# Fitting a minibinder to a Campylobacter PDC sensor domain

The binder in this study covers a surface that runs from the N-terminal helix of its target, across loops and short strands, to another helix. The target is a PDC sensor domain-containing protein from Campylobacter, and the sequence shown may be just one domain of it. All structures and binding effects described here come from computation, not measurement.

Target sequence: MLIKEIQEFSDIRYKARAYLCYLFDRNIPNNLPGVNLSLVKDGFDKIAHEIEYFEAFYILDKNGVQIENNISLDSKKMIGKGDNRSNKAYYYRAVREKRCVLTDPYPSSLTNGLCVTASMPVYDDKDELKYIAYTTPLGFVIANLKTSINDSIASAMMILPINLT

Starting binder, 70 residues: GLSFPELLTLFFYRFHDFREENGIGDFGFYSEDEESKILAFIEKYAEENVPPEDREIFVQFLADYIFDRD

Predicted starting complex, target first:
Amino acid sequence: MLIKEIQEFSDIRYKARAYLCYLFDRNIPNNLPGVNLSLVKDGFDKIAHEIEYFEAFYILDKNGVQIENNISLDSKKMIGKGDNRSNKAYYYRAVREKRCVLTDPYPSSLTNGLCVTASMPVYDDKDELKYIAYTTPLGFVIANLKTSINDSIASAMMILPINLT
Amino acid sequence: GLSFPELLTLFFYRFHDFREENGIGDFGFYSEDEESKILAFIEKYAEENVPPEDREIFVQFLADYIFDRD
Repeated sequence: MLIKEIQEFSDIRYKARAYLCYLFDRNIPNNLPGVNLSLVKDGFDKIAHEIEYFEAFYILDKNGVQIENNISLDSKKMIGKGDNRSNKAYYYRAVREKRCVLTDPYPSSLTNGLCVTASMPVYDDKDELKYIAYTTPLGFVIANLKTSINDSIASAMMILPINLT
Repeated sequence: GLSFPELLTLFFYRFHDFREENGIGDFGFYSEDEESKILAFIEKYAEENVPPEDREIFVQFLADYIFDRD
């Protein structure tokens, strides 16, 4: 019984990572001269315009300190400037693996529901780390996605019970 | 019994608490000692929550998932 569910879950996690990292790679400049905070923020605005299932977007400096308040569609949730996130998996793994990563599921400090975080290290044209860009998808909204690409996100969030809400 | 999504949900909540209680870092590299503790935790969780016929494959799945990132 569990063999089929395990195989399905493993495929779903792979697809979700590929999709979320594709969105980051497509929209956030990397390994370019003159990369700056404004260009990363513009990239997040494009992602938010294409997919409405993200709570907020965050930018850390190379040391894991949040540079500005998060970028959120809800202005009341724009917080976090100066917070040190260097002890978090989405910082550690991005720095160590030097690529876009997706965390294992963990309880959200905001909602206590299980979530995952996609993060990407951003380098200049000299391979010097400039930023860590990351976001946490809205799990309950993602569970209702119907498209094959959106199905990959929804399926990654199926590690959350469908009836959480 | 619990469905597969419920087994995973409960596991990851408990795994988070277990890691914090044992000073094991979030989602990073694990030492051999840390891996042994995590595997023992997975095995105990499966003994308590998973039917006997499914325990071995469930343990193997979680070990592969947790130790073999992407």

On the target, L2, I3, I6 and F9 form a hydrophobic stripe along the N-terminal helix, followed by R13. The binder meets this stripe with its helices 1 and 3. Helix 1 also reaches target P105, P107 and L114, while a binder loop lies near target A89 and R96.

Each mutant is built from, and compared with, the best design so far, called the working design. Mutations are always in the binder.

## 1. F58→I

Binder F58, in helix 3, rests against target L2. With isoleucine in its place, predicted affinity is about the same, and the working design keeps F58.

I58 still reaches target L2, although neighbouring binder I57 loses touch with target I6. An aliphatic side chain seems to serve this contact as well as a ring.

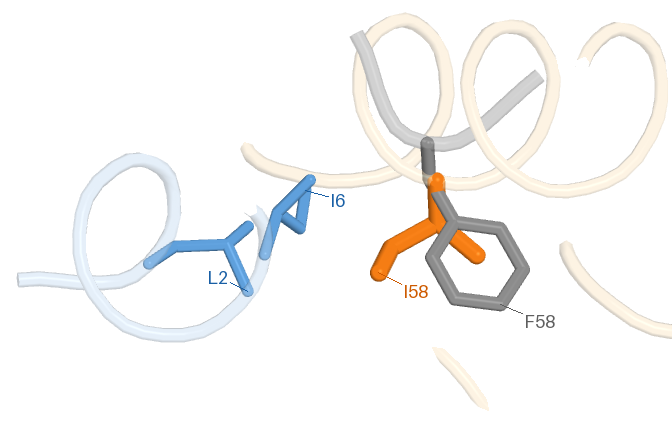
F58→I beside target L2 and I6, with the old side chain gray, the new one orange and target residues blue. These views use one predicted model apiece and draw its polar contacts as dashes; only those that persist from model to model count as bonds in the text.

## 2. F4→L and Y13→S

Both mutations fall in helix 1. Binder F4 lies across target L2, E5, I6 and F9. Binder Y13 contacts target P107 and L114 and hydrogen-bonds to the backbone of target N112.

Computed binding goes down, and neither mutation is kept. The mutant cannot be placed reliably on the target, so its contacts are unknown. Shrinking two aromatic side chains probably removes too much buried surface, but their shares of the loss cannot be separated.

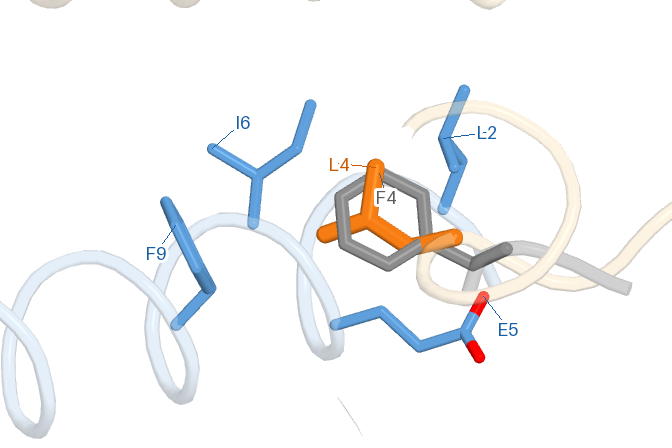
F4→L with target L2, E5, I6 and F9.

## 3. F27→Y

Binder F27 sits in a loop and touches target A89 and D104. Tyrosine adds a hydroxyl to its ring. Predicted affinity hardly moves, so the mutation is set aside.

Y27 lies against target N87 and Y92 instead, and binder D70 loses its salt bridges to target R17 and R93. The model apparently finds a different arrangement of similar merit.

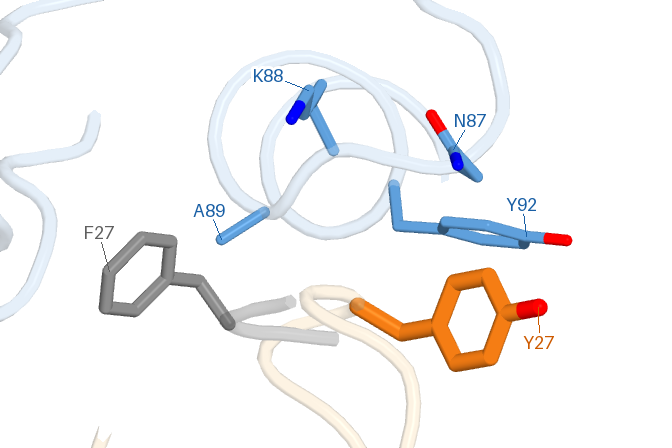
F27→Y near target N87, K88, A89 and Y92, with the old binder laid onto the new pose.

## 4. F29→Y and D68→G

Binder F29, in the same loop, leans on target R96. Binder D68, near the C-terminus, has no consistent partner on the target.

Predicted affinity is higher, and this mutant becomes the working design. Y29 contacts target Y92, R96 and E97, and hydrogen-bonds to E97. G68 stays clear of the target, and binder D70 no longer rests against target R17. Tyrosine's wider reach could explain the gain, but glycine also removes a charge and loosens the tail, so neither mutation can take the credit alone.

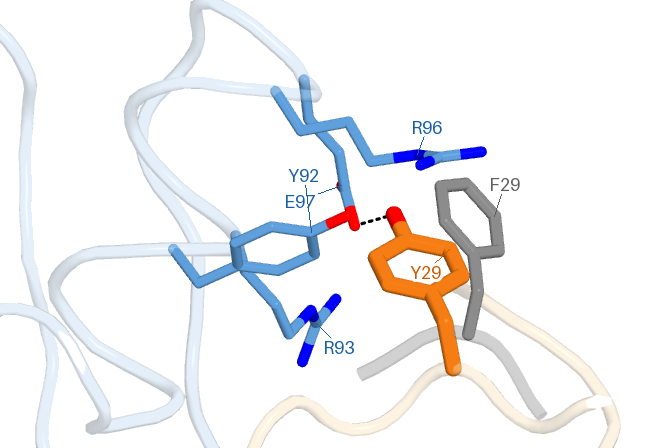
F29→Y with target Y92, R93, R96 and E97.

## 5. F4→V and Y65→D

Binder F4 spans target L2, E5, I6 and F9. Binder Y65, in helix 3, touches target F9, R13 and P105, with a hydrogen bond to R13.

Here computed binding goes down sharply, and both mutations are discarded. No trustworthy arrangement of the complex emerges. Valine is much smaller than phenylalanine, and aspartate would bring a charge next to the ring of target F9. Either change, or both, could be responsible.

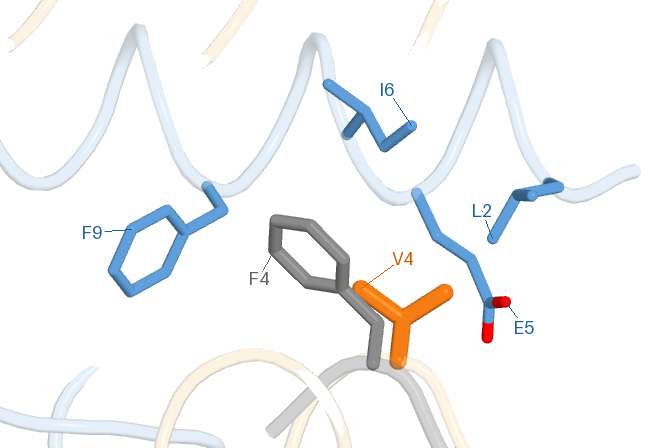
F4→V with target L2, E5, I6 and F9.

## 6. F27→T

In the current working design, binder F27 lies against target N87 and Y92. Replacing it with the small, polar threonine makes computed binding go up, and T27 is carried forward.

T27 keeps the contact with target Y92. Next door, binder D26 gains a salt bridge to target K88, and binder D70 again touches target R17. Since tyrosine here brought no gain, a plausible reading is that a smaller side chain lets the loop settle more comfortably against the target.

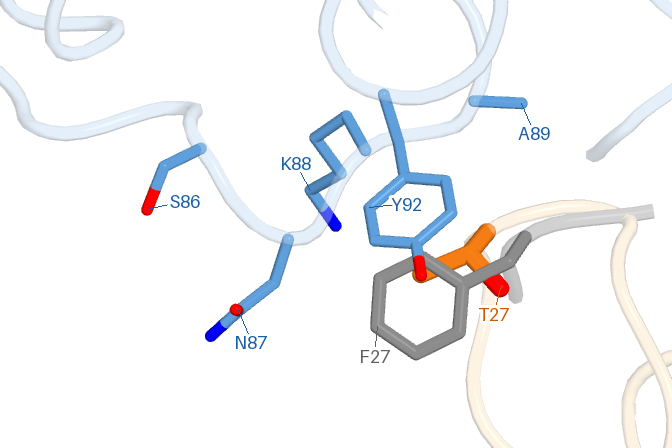
F27→T beside target S86, N87, K88, A89 and Y92.

## 7. Y65→M

Binder Y65 contacts target F9, R13 and P105 and hydrogen-bonds to R13. Methionine offers a flexible, nonpolar chain in place of the ring.

The mutant's predicted affinity is higher, so M65 joins the working design. It touches target F9, R13 and D104 without the hydrogen bond. Elsewhere, binder L7 now reaches target L2, while binder D70 loses its close contact with target R17. Methionine may mould itself better to target F9 and the aliphatic stem of R13, allowing the helices to seat more snugly.

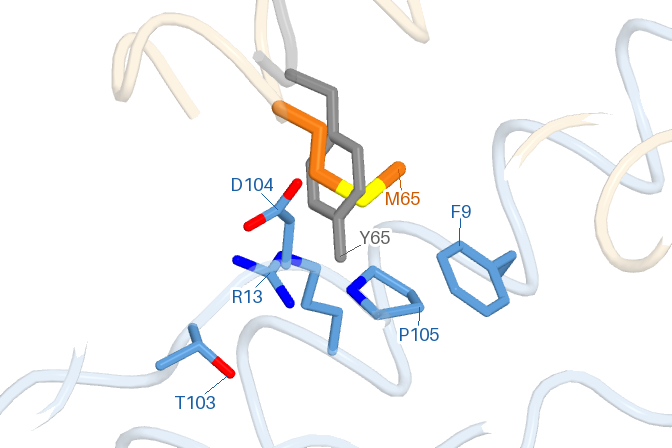
Y65→M among target F9, R13, T103, D104 and P105.

## 8. E53→D

Binder E53, in helix 3, only grazes target M1. Aspartate keeps the charge on a shorter side chain. Computed binding is essentially unchanged, and E53 stays.

D53 makes no lasting contact with the target. The position is at the rim of the interface, where there was probably little to lose.

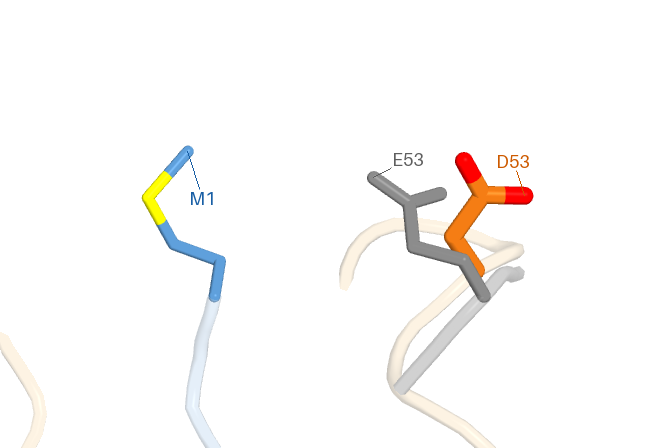
E53→D near target M1.

## 9. L7→R

Binder L7, in helix 1, sits against target L2. With arginine here, predicted affinity is lower, and the working design retains leucine.

R7 finds no stable partner, and binder D54 loses a hydrogen bond to the backbone of target L2. A new contact between binder P5 and target I142 does not compensate. The charged side chain likely suits this hydrophobic spot poorly and unsettles the hold on the target's N-terminus.

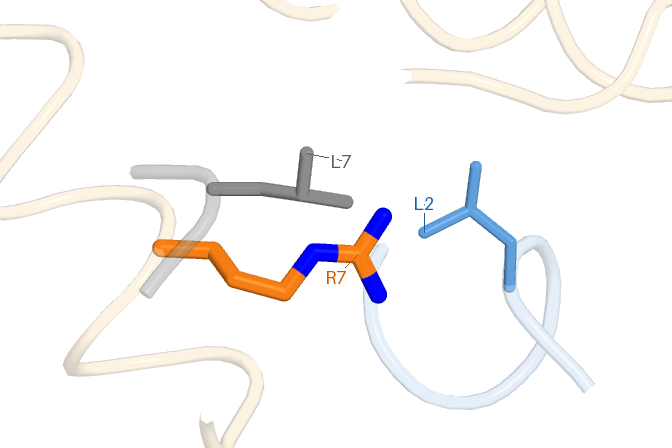
L7→R beside target L2.

## 10. Y29→V

Binder Y29 touches target Y92, R93, R96 and E97, and hydrogen-bonds to E97. Valine has neither ring nor hydroxyl. Predicted affinity stays about level, and Y29 remains.

V29 still contacts target Y92 and R96. The hydrogen bond therefore looks dispensable in this design, which is a further reason for caution in assigning the gain in mutant 4 to it.

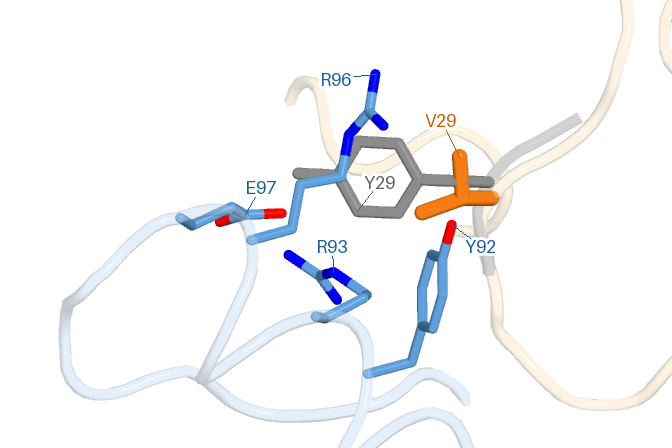
Y29→V with target Y92, R93, R96 and E97.

## 11. T27→N

Binder T27 now rests on target N87 and Y92. Swapping it for asparagine leaves computed binding much as it was, so threonine is retained.

N27 touches target Y92 and forms a backbone-to-backbone hydrogen bond with target N87. Two small polar residues thus perform alike, supporting the idea that this loop position prefers modest size to an aromatic ring.

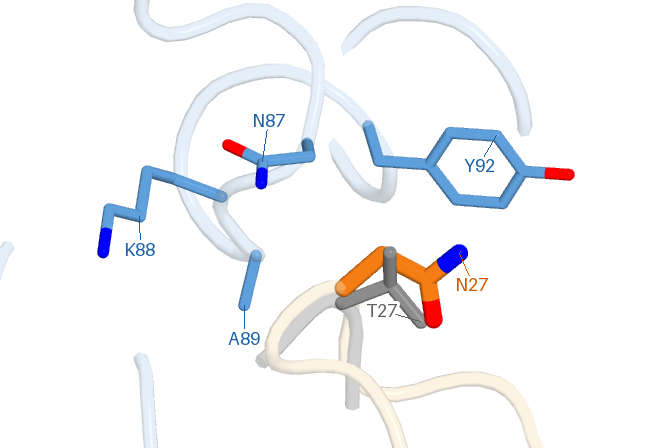
T27→N beside target N87, K88, A89 and Y92.

## 12. I57→A

Binder I57, in helix 3, nestles against target I3 and I6. Alanine cuts the side chain back to a methyl group. There is no clear change in predicted affinity, and the working design keeps I57.

A57 only brushes those two target residues. The contacts do not explain why so little is lost, though alanine's preference for helices might offset the reduced packing.

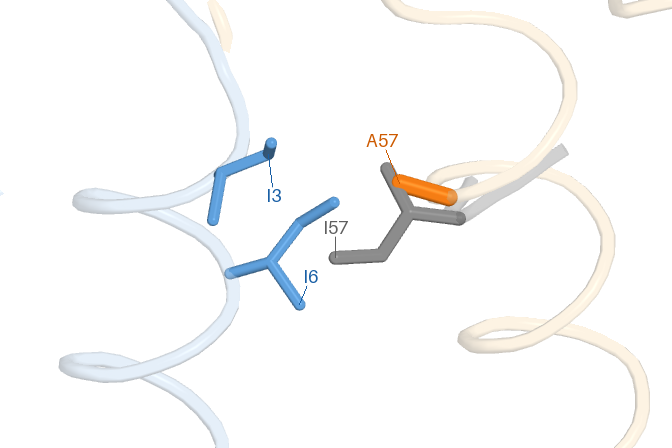
I57→A with target I3 and I6.

## 13. E6→A and L8→A

In helix 1, binder E6 has no regular contact with the target, while binder L8 touches target F9. When both become alanine, computed binding goes down, and the pair is dropped.

Neither alanine engages the target. Binder F4 loses target L2 but gains a hydrogen bond, involving backbone, with target E5, and binder F61 picks up target S10. Reduced cover over target F9 is a reasonable explanation, although an indirect effect of E6→A cannot be excluded.

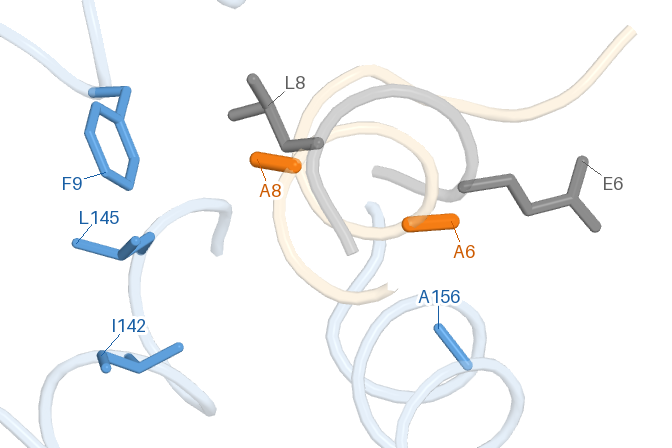
L8→A and E6→A, shown with target F9, I142, L145 and A156.

## 14. F61→I and M65→L

Binder F61 lies on target I6 and F9. One helical turn along, binder M65 touches target F9, R13 and D104.

Predicted affinity is lower for this mutant, and neither mutation is adopted. I61 reaches target I6 but no longer F9, whereas L65 keeps methionine's partners. Binder L7 also loses target L2. The missing ring-to-ring contact is a likely cause, but branched leucine may also fit less well than methionine.

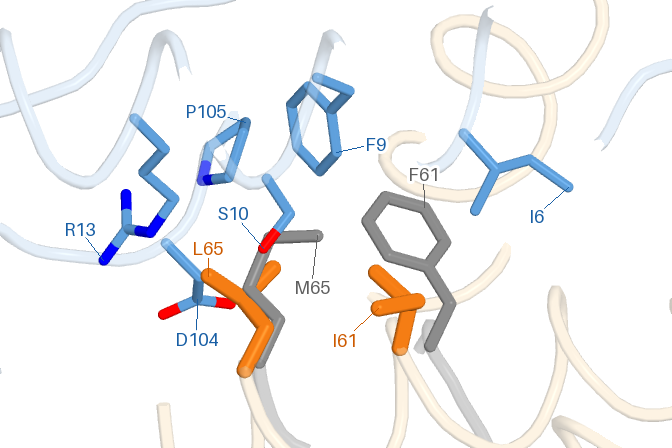
M65→L and F61→I with target I6, F9, S10, R13, D104 and P105.

## 15. F4→N

Binder F4, which covers target L2, E5, I6 and F9, becomes a polar asparagine. Computed binding goes down steeply, so F4 stays.

N4 touches only target L2 and E5. The disruption spreads: binder L7 loses target L2, binder D54 loses its hydrogen bond to that residue's backbone, and binder I57 loses target I6. This single mutation suggests that F4 anchors the binder on the hydrophobic stripe, consistent with the losses in mutants 2 and 5, which also replace it.

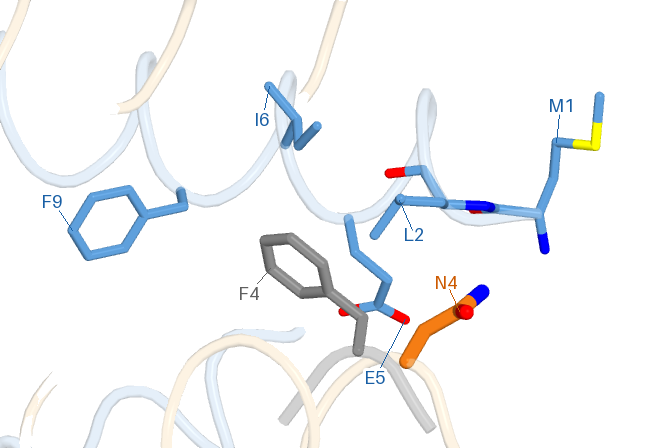
F4→N with target M1, L2, E5, I6 and F9.

## 16. L8→F and F15→R

Binder L8 contacts target F9, and binder F15, further along helix 1, only skims target D104. Together the mutations leave predicted affinity roughly where it was, and they are not carried forward.

F8 touches target F9 and P105. R15 forms a salt bridge with target D104 and a hydrogen bond to the backbone of target P105. The added contacts bring no net benefit, perhaps because stripping water from charged groups costs about as much as pairing them returns.

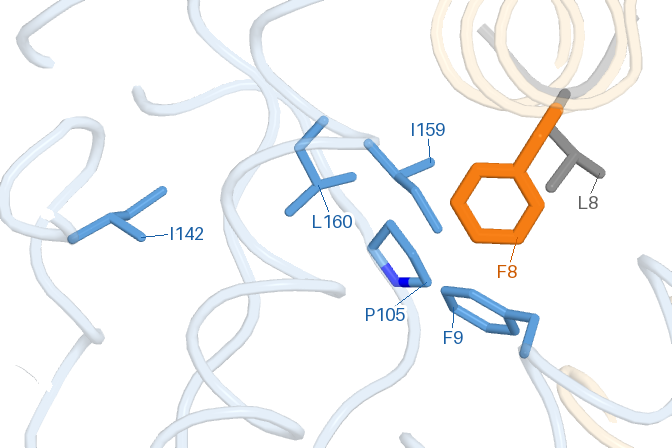
L8→F with target F9, P105, I142, I159 and L160.

## The final design

The best design overall is mutant 7, carrying F27→T, F29→Y, Y65→M and D68→G. Its predicted affinity is far higher than that of the starting binder, and its interface is modelled with confidence.

Final sequence: GLSFPELLTLFFYRFHDFREENGIGDTGYYSEDEESKILAFIEKYAEENVPPEDREIFVQFLADMIFGRD

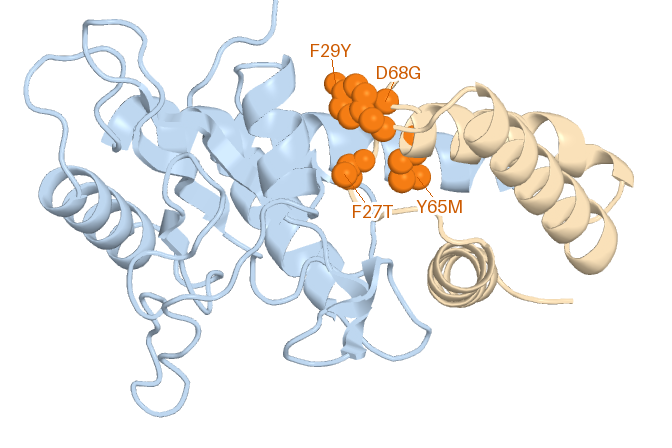
The final complex, with the target pale blue, the binder pale orange and the side chains that differ from the start as orange spheres.

## What this target wants from a binder

The predictions favor hydrophobic cover over target L2, I6 and F9. Binder position 4 is the clearest anchor, and every mutant lacking its phenylalanine fares worse. Leucine beats arginine at binder position 7, and flexible methionine beats tyrosine at 65. Double mutants suggest, less firmly, keeping a sizeable hydrophobic residue at 8 and phenylalanine at 61.

Binder T9, F12, Y13 and H16 cover the patch around target P105, P107 and L114. None is tested alone, so their importance is inferred mostly from the modelled contacts.

In the binder loop, the predictions favor a small polar residue at 27, beside D26 and its salt bridge to target K88. Position 29 accepts tyrosine or valine against target Y92 and R96. Binder positions 53, 57 and 58 tolerate the smaller residues tried.

The changes to avoid are small or polar replacements at binder position 4, a charge against target L2, and a return to an aromatic ring at binder position 27. Extra hydrogen bonds and salt bridges do not reliably raise predicted affinity here, so the fit along the hydrophobic stripe deserves attention first.